Nanobody edits against a cystatin domain-containing protein

The target was a cystatin domain-containing protein from Bacteroidota: METQELVVGGWTKYHTLTPEDQKVFNEAMQGLVGVNYKPQEVSTQLVNGTNYRFKCLASLPGGSQVVWEAIVEIYAPINGNPHIVSIHRI

The starting binder was a nanobody (VHH), numbered sequentially along its chain: QVQLQESGGGLVQPGGSLRLSCAASGRIPGILGASWFRQAPGKEREFVAVALWSDDQAFYADSVQGRFTVSRDDAKNTVYLQMNSLKPEDTAVYYCAINLLSRSGKLVAYWGQGTQVTVSA

Here is the predicted structure of the unmutated complex.
Amino acid sequence: METQELVVGGWTKYHTLTPEDQKVFNEAMQGLVGVNYKPQEVSTQLVNGTNYRFKCLASLPGGSQVVWEAIVEIYAPINGNPHIVSIHRI
Amino acid sequence: QVQLQESGGGLVQPGGSLRLSCAASGRIPGILGASWFRQAPGKEREFVAVALWSDDQAFYADSVQGRFTVSRDDAKNTVYLQMNSLKPEDTAVYYCAINLLSRSGKLVAYWGQGTQVTVSA
């Protein structure tokens, strides 16, 4: 379901990733070792830049059946590169 | 620049124990997580364990679950892998990797050069 409105300072409802959302995730997560995070949905907040909350399925390399959910928080400034703020299990 | 040095490997008999250390030298502003991998001759590098700083949780590959434990000593900038009930199949070079944010906010991974663990009768 696509949201039609952004509330300035508010968070959008969770929605599927746009190509730009995927690009932000990929840039911020580049170089992470160990856990594989696959974003399923994202919520954004317009600030001076953009705050992202990616709802991810997390898994281990090597075919383990262990899977959990995590929120990956990323901040993308207007000038500069997106970076991880936090990763936490839900 | 951060450099990692693994230590604690060696030759041990089946059923024995070893404790690997991964010590970081240099300035470390904030570790996001640490992982252990291993590579046996002729095989691809495989995941062993990961410790996550924000959740204070650790996860393990199925093949080592219940036998290996990751721990850390933040004052010494060191991550440990306690390996118990070792089997010949655990023979490999063990590598640690640490993720941290640079001052610019970029995620960076540092890898150690590896330490050999040999489990044989």

All structures and reported effects on binding came from computation, not from experiment.

Step 1. K106R exchanged one positive side chain for another in the binder's CDR3, where K106 had no lasting contact with the target. The change was predicted to do essentially nothing. R106 also stayed free of the target, which probably explained the indifference. The starting sequence remained the incumbent, the best design so far.

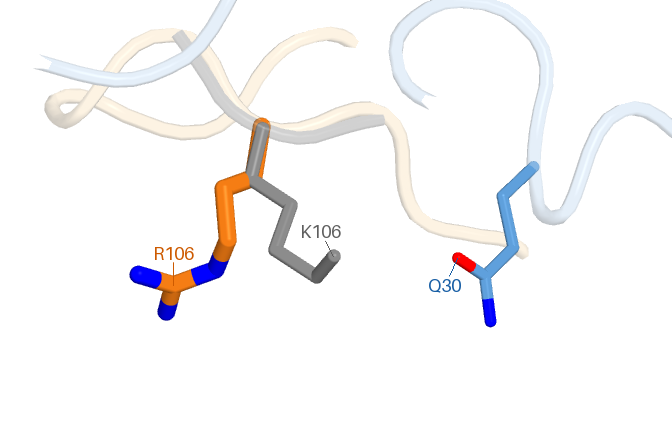
K106R near target Q30, with the old side chain in gray, the new one in orange and target residues in blue. In every panel, a dashed line is a polar contact in that particular model; the text follows the consensus of the predictions, so the two can differ.

Step 2. S35Q/N99I altered binder S35 in CDR1, which grazed target V33 and G34, and N99 in CDR3, which lay against target L32 and V33 and hydrogen-bonded to the backbone of target G31 and V33. In the model, the pair made the binder far less sticky, and it was dropped. No reliable complex emerged. Isoleucine cannot form side-chain hydrogen bonds, a plausible cause, although the larger glutamine may also have interfered.

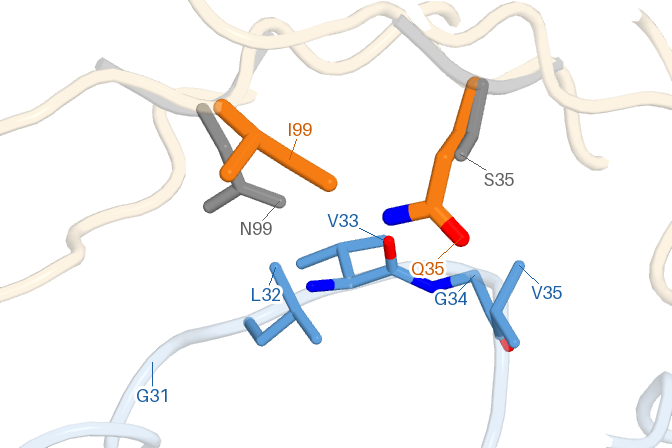
S35Q/N99I overlaid on the incumbent's pose, beside target residues G31 to V35.

Step 3. Q57A shortened a CDR2 residue that touched and hydrogen-bonded to target R89. With it in the sequence, predicted affinity was higher, and the variant became the incumbent. A57 still touched R89, while binder D55 traded its contact with target H88 and its bond to the R89 backbone for a salt bridge with R89. Binder L52 reached target W68, and binder S54 reached H88. Removing the glutamine may have freed the arginine to pair with the aspartate.

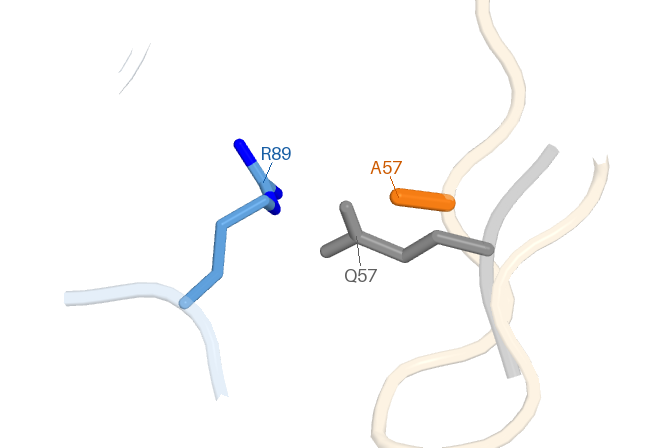
Q57A beside target R89.

Step 4. K106R was applied to the new incumbent, in which K106 still did not engage the target. The change again appeared to have no real effect on predicted binding and was not kept. R106 found no stable partner, and binder S54 lost its contact with target H88 at no evident cost.

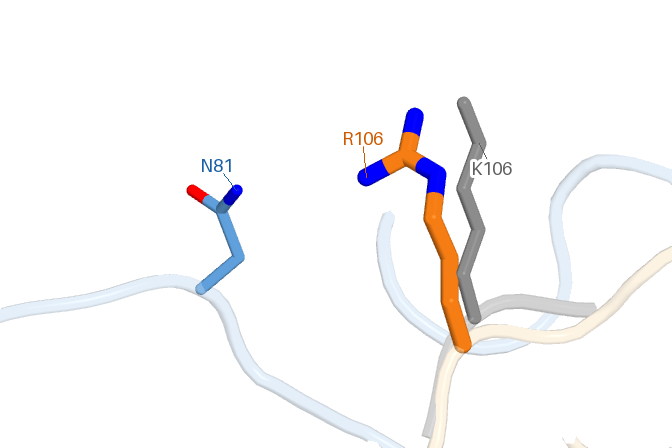
K106R near target N81.

Step 5. N99R replaced only the CDR3 asparagine bonded to the backbone of target G31 and V33. It rendered the modelled binder far less sticky and was rejected. The complex could not be placed with confidence. Arginine can donate hydrogen bonds, so polarity alone was apparently insufficient: this target loop seemed to suit the short, neutral amide of asparagine.

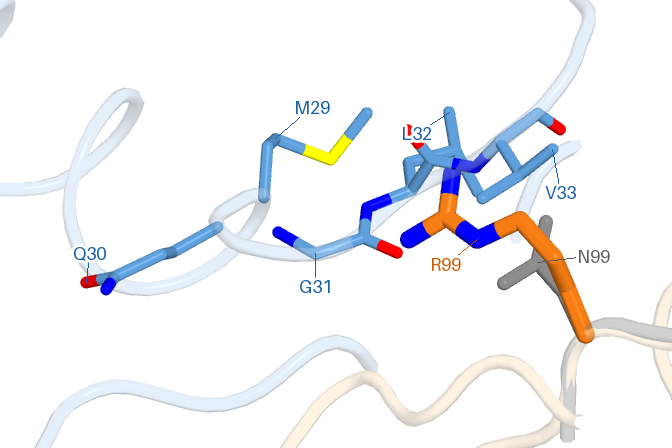
N99R overlaid on the incumbent's pose, beside target residues M29 to V33.

Step 6. F59I/S104A changed CDR2 residue F59, which rested against target L60, V66, W68 and R89, and CDR3 residue S104, which brushed target H83. Computed affinity was much lower, and the incumbent stood. I59 kept its other partners but missed V66, and A104 drifted off the target. Binder L52 also left W68, and binder A57 left R89. Looser packing around CDR2 may have contributed, but neither edit could be blamed individually.

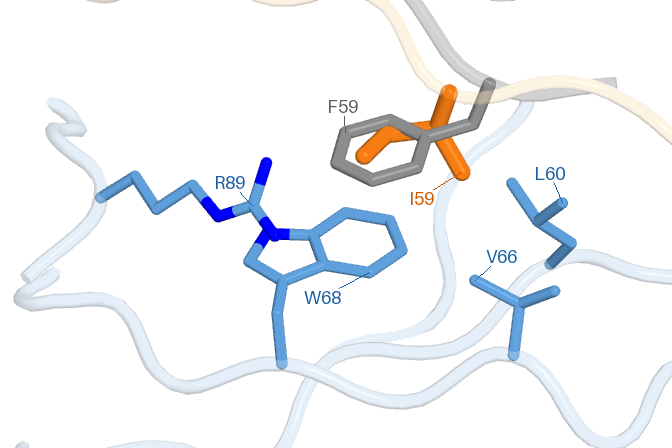
F59I among target L60, V66, W68 and R89.

Step 7. S54A removed the hydroxyl from a CDR2 residue lying against target H88. The change seemed neither to help nor to hurt predicted binding and was not adopted. A54 only skimmed target I87, while binder D55 regained its hydrogen bond to the backbone of target R89. The hydroxyl appeared dispensable.

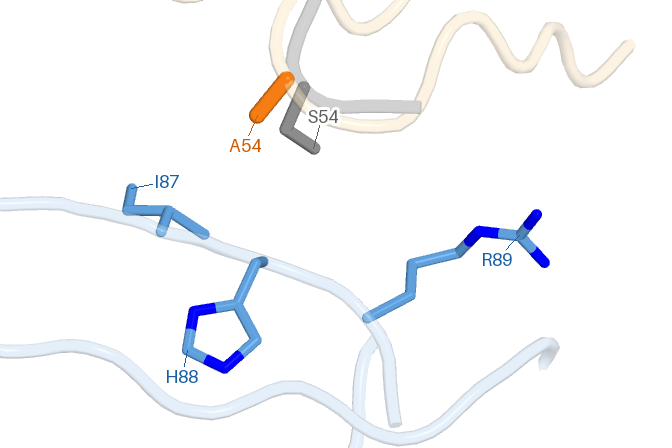
S54A beside target I87, H88 and R89.

Step 8. L32D/V50Y/F59D/L107P replaced hydrophobic residues in all three binder loops. Binder L32 grazed target L32, I84 and I87; V50 met target V35; F59 covered target L60, V66, W68 and R89; and L107 sat against target M29, G31, L32 and I84. The set made the binder far less sticky in the prediction and was discarded. No dependable binding arrangement was found. Placing aspartates against largely nonpolar surfaces was probably costly, and proline may have distorted CDR3.

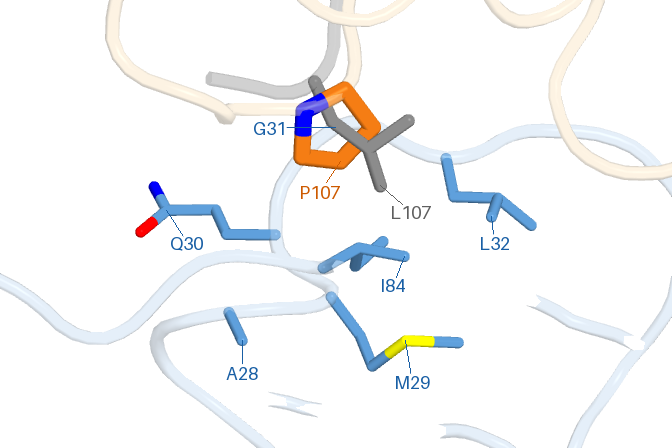
L107P beside target residues A28 to L32 and I84.

Step 9. L52I/D55Y/F59V/N99I altered binder L52, which touched target W68; D55, salt-bridged to target R89; F59, on the target patch around L60 and W68; and N99, bonded to the backbone of target G31 and V33. With these edits, expected affinity was far lower, and the incumbent stayed. The model again failed to settle on a complex. Losing N99 might have sufficed, given step 5, but the salt bridge was also removed.

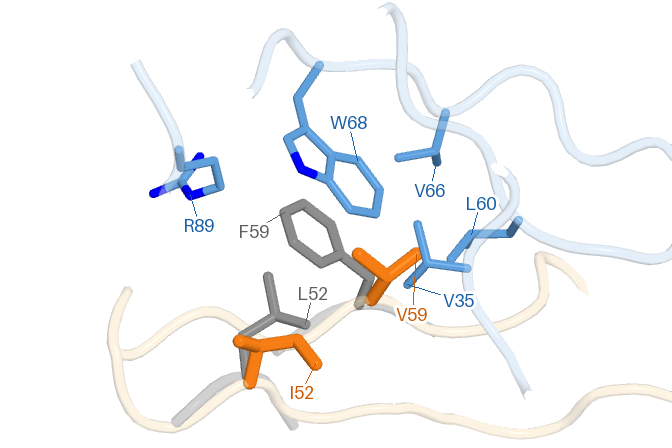
L52I/F59V overlaid on the incumbent's pose, with target V35, L60, V66, W68 and R89.

Step 10. L32V/N99W shortened binder L32, in light contact with target L32, I84 and I87, and put a large ring in place of N99 at the target's G31–V33 loop. The change was predicted to hurt severely and was rejected. No credible docked structure resulted. Tryptophan was probably too bulky to reproduce the asparagine's backbone bonds, although the valine's share was unknown.

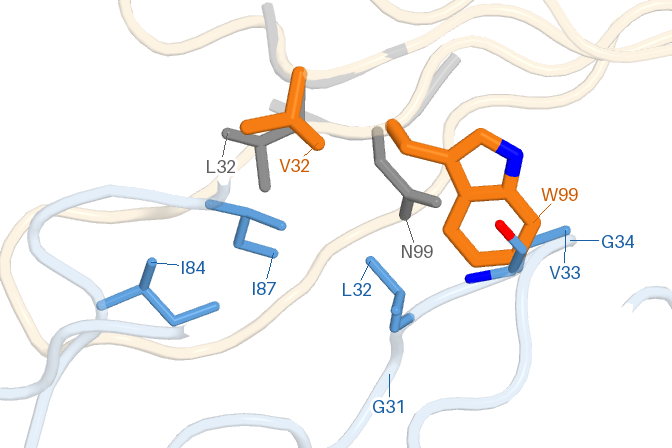
L32V/N99W overlaid on the incumbent's pose, with target residues G31 to G34, I84 and I87.

Step 11. L101H/L107V changed two CDR3 leucines: L101 leaned on target I84, and L107 on target M29, G31, L32 and I84. The modelled binder was about as sticky as before, and the incumbent was retained. H101 only brushed I84, V107 lost M29, and binder N99 lost its bond to target G31. Binder L32 moved onto I84, which may have offset those losses.

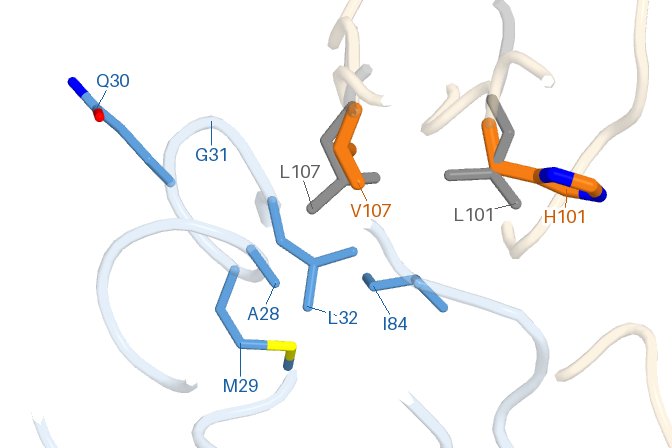
L101H/L107V beside target residues A28 to L32 and I84.

Step 12. G33N/S54A/F59Y/K106R combined edits in all three loops. Binder G33 and K106 had no persistent contacts, S54 touched target H88, and F59 lay against target L60, V66, W68 and R89. Predicted affinity was higher, and all four edits entered the incumbent. N33 hydrogen-bonded to the backbone of target V33, and Y59 kept its nonpolar partners while hydrogen-bonding to R89. A54 grazed target I87, and R106 remained free. Binder D55 exchanged its salt bridge for a bond to the R89 backbone and contact with H88, and binder A57 left R89. Because S54A and K106R had been neutral alone, the bonds from N33 and Y59 were plausible contributors, though neither was isolated.

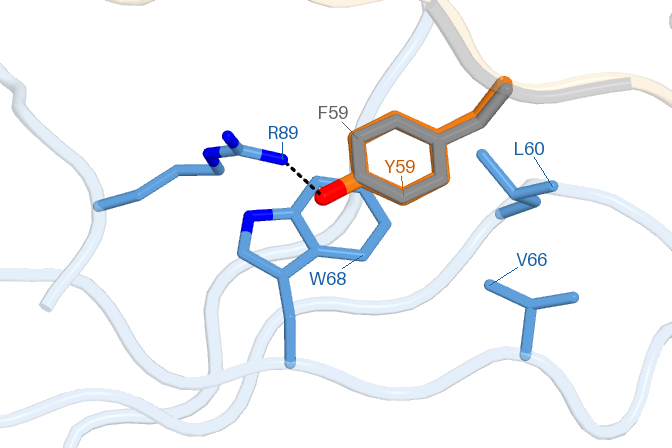
F59Y among target L60, V66, W68 and R89.

Step 13. D55T/S104I replaced CDR2 residue D55, which touched target H88 and R89 and bonded to the R89 backbone, and CDR3 residue S104, which skimmed target H83. The change appeared to hurt predicted binding badly and was dropped. T55 kept only a faint contact with R89. The I104 backbone hydrogen-bonded to H83, and binder V50 reached target G34. The lost grip on H88 and R89 was the more visible explanation, but the edits were not separated.

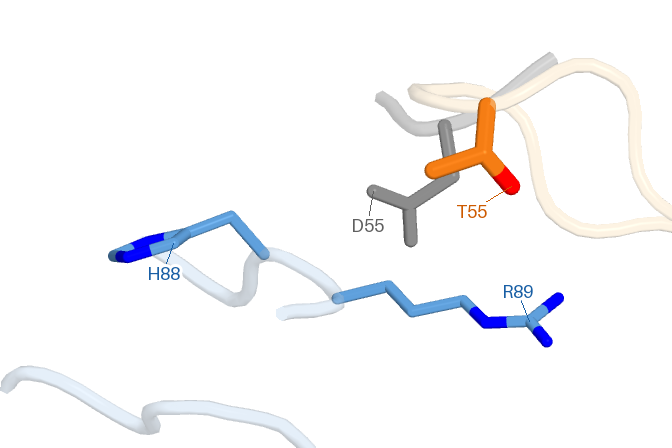
D55T beside target H88 and R89.

Step 14. I31V/S35N altered CDR1, where binder I31 made no regular contact and binder S35 grazed target V33 and G34. The pair rendered the binder stickier in the model and was carried forward. V31 and N35 contacted the target much as their predecessors had. Elsewhere, binder L52 reached target R89 and binder A109 reached target V33, while binder N33 and N99 lost their bonds to target V33 and G31, respectively. The contacts did not clearly explain the gain; the loops may have settled differently.

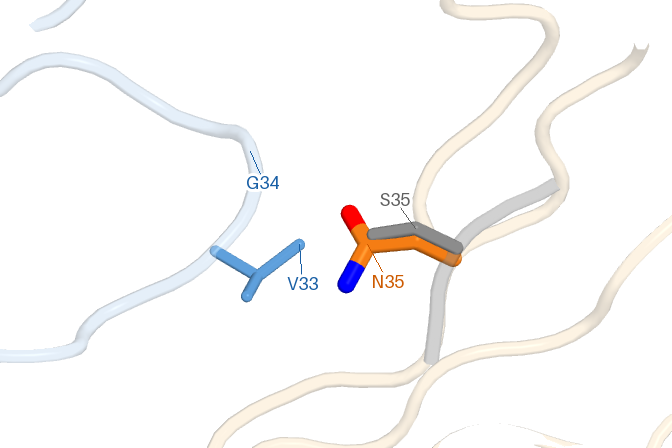
S35N beside target V33 and G34.

Step 15. L52V/Y59V/G105D/L107F edited CDR2 and CDR3. Binder L52 touched target W68 and R89; Y59 covered target L60, V66, W68 and R89, bonding to the last; G105 brushed target H83 and I84; and L107 met target M29, G31, L32 and I84. Computed affinity was far lower, and the incumbent stood. V52 only grazed target I87, V59 kept just L60 and W68, and D105 and F107 disengaged. Binder F37 lost target V33, although binder L32 gained I84. The widespread loss of nonpolar contact probably accounted for the drop.

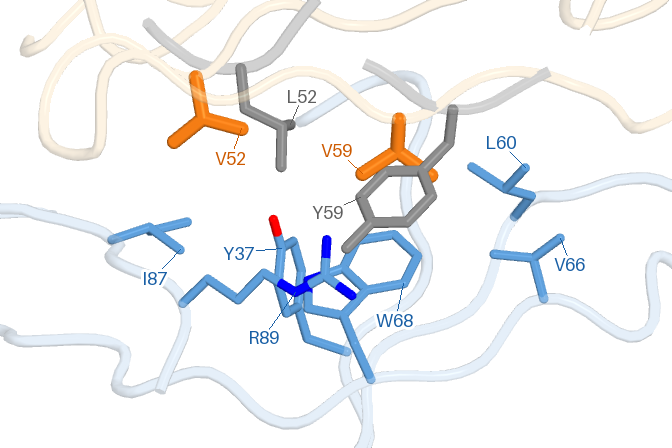
L52V/Y59V with target Y37, L60, V66, W68, I87 and R89.

Step 16. L52W/A97S/G105R/R106H changed binder L52, against target W68 and R89, and three lightly engaged CDR3 residues: A97 by target V33, G105 by target H83 and I84, and R106 by target N81 and H83. The set was predicted to hurt greatly and was not kept. W52 shifted to target Y37 and I87, and R105 touched H83 and bonded to the I84 backbone. S97 and H106 stayed marginal, and binder N99 gained contact with V33. Binder D55, however, lost its hold on target H88 and R89, possibly because the nearby tryptophan displaced the loop.

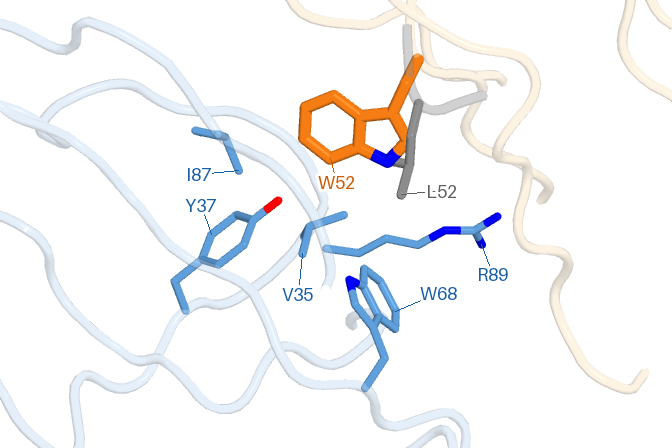
L52W with target V35, Y37, W68, I87 and R89.

Step 17. Y59I removed the CDR2 ring that lay against target L60, V66, W68 and R89 and hydrogen-bonded to R89. The binder was predicted to be roughly as sticky as before, and Y59 stayed in the incumbent. I59 retained only L60 and W68, and binder L52 lost W68. The contacts did not explain why this cost so little. Neither the ring nor its hydrogen bond appeared essential here, which cautioned against crediting step 12 to tyrosine or blaming step 6 on isoleucine alone.

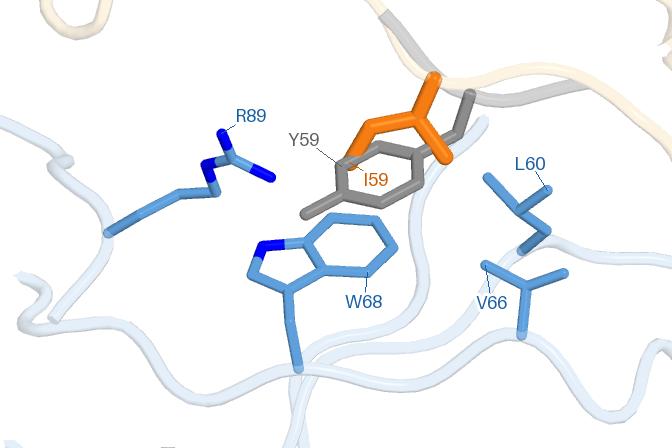
Y59I among target L60, V66, W68 and R89.

Step 18. V50Y/L101I/S104G/G105E altered binder V50, against target V35; L101, against target I84; S104, whose backbone bonded to target H83; and G105, which skimmed H83 and I84. With these edits, predicted affinity was much lower, and the incumbent remained. Y50 added contact with target W68 and a hydrogen bond to target Y37, while the edited CDR3 residues kept most of their contacts. Binder L32 gained I84, but binder L52 moved from target W68 and R89 to I87 and H88, and binder Y59 lost its packing against R89. The larger Y50 may have crowded its neighbors.

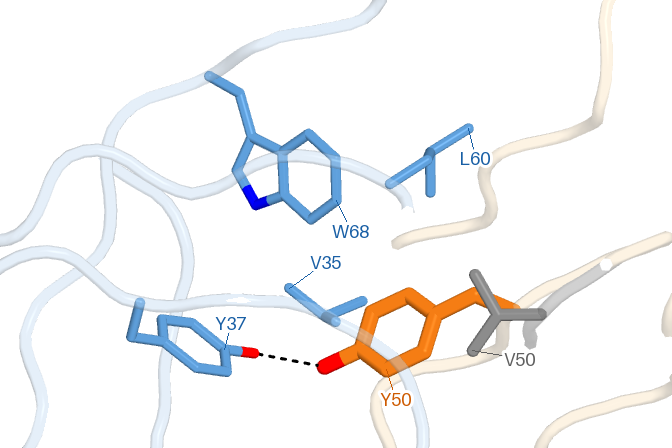
V50Y with target V35, Y37, L60 and W68.

Step 19. L32I/V50M/Y59W/G105M changed binder L32, against target I87; V50, against target V35; Y59, spanning target L60, V66, W68 and R89; and G105, near target H83 and I84. The change seemed to hurt predicted binding, though less drastically than in step 18, and was rejected. I32 added I84, M50 added W68, M105 lay against H83, and binder N99 regained its bond to target G31. However, W59 lost L60, V66 and the bond to R89, binder L52 again moved to I87, and binder D55 lost its packing against R89. Added bulk in CDR2 may again have disturbed the fit.

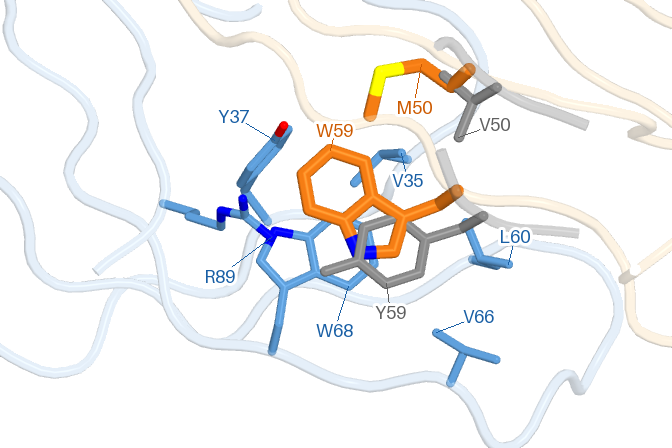
V50M/Y59W with target V35, Y37, L60, V66, W68 and R89.

The best design was the incumbent from step 14, carrying I31V/G33N/S35N/S54A/Q57A/F59Y/K106R. It had a confidently modelled interface and was predicted to bind far better than the start.

Its sequence was: QVQLQESGGGLVQPGGSLRLSCAASGRIPGVLNANWFRQAPGKEREFVAVALWADDAAYYADSVQGRFTVSRDDAKNTVYLQMNSLKPEDTAVYYCAINLLSRSGRLVAYWGQGTQVTVSA

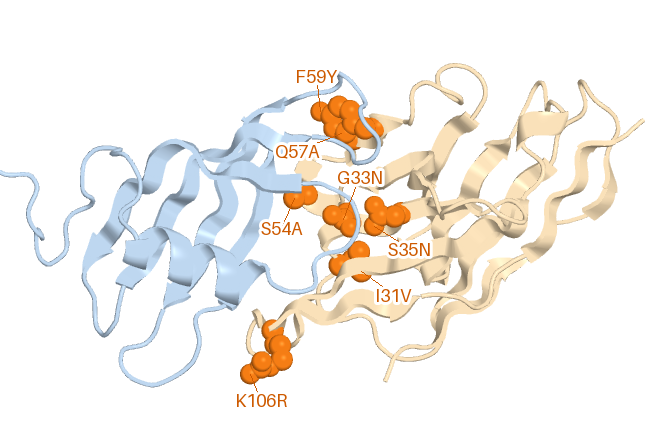
The final complex, with the target in pale blue, the binder in pale orange and side chains that differ from the start as orange spheres.

The predictions favored a binder that enclosed the target's G31–V35 loop with nonpolar side chains and a short polar anchor. Binder F37, A109 and W111 surrounded target V33, and binder N99 bonded to its backbone. Every variant lacking N99 lost a reliable complex, although only arginine was tested alone. Aliphatic binder residues L32, L101 and L107 covered the adjoining surface of target M29, L32, I84 and I87, with histidine at 101 and valine at 107 tolerated together.

On the other side, binder F47, V50, L52 and Y59 covered target V35, L60, P61, V66 and W68. The predictions favored valine at binder position 50, leucine at 52, and tyrosine or isoleucine at 59. Near target H88 and R89 they favored aspartate at binder position 55 and a small alanine at 57. Binder positions 54 and 106 accepted conservative edits.

The changes to avoid, on this computed evidence, were replacing N99 and, less certainly because they came with other edits, removing D55, enlarging binder positions 50 or 52, and putting charges on the hydrophobic patches. New contacts often failed to raise predicted affinity when the existing CDR2 contacts were disturbed.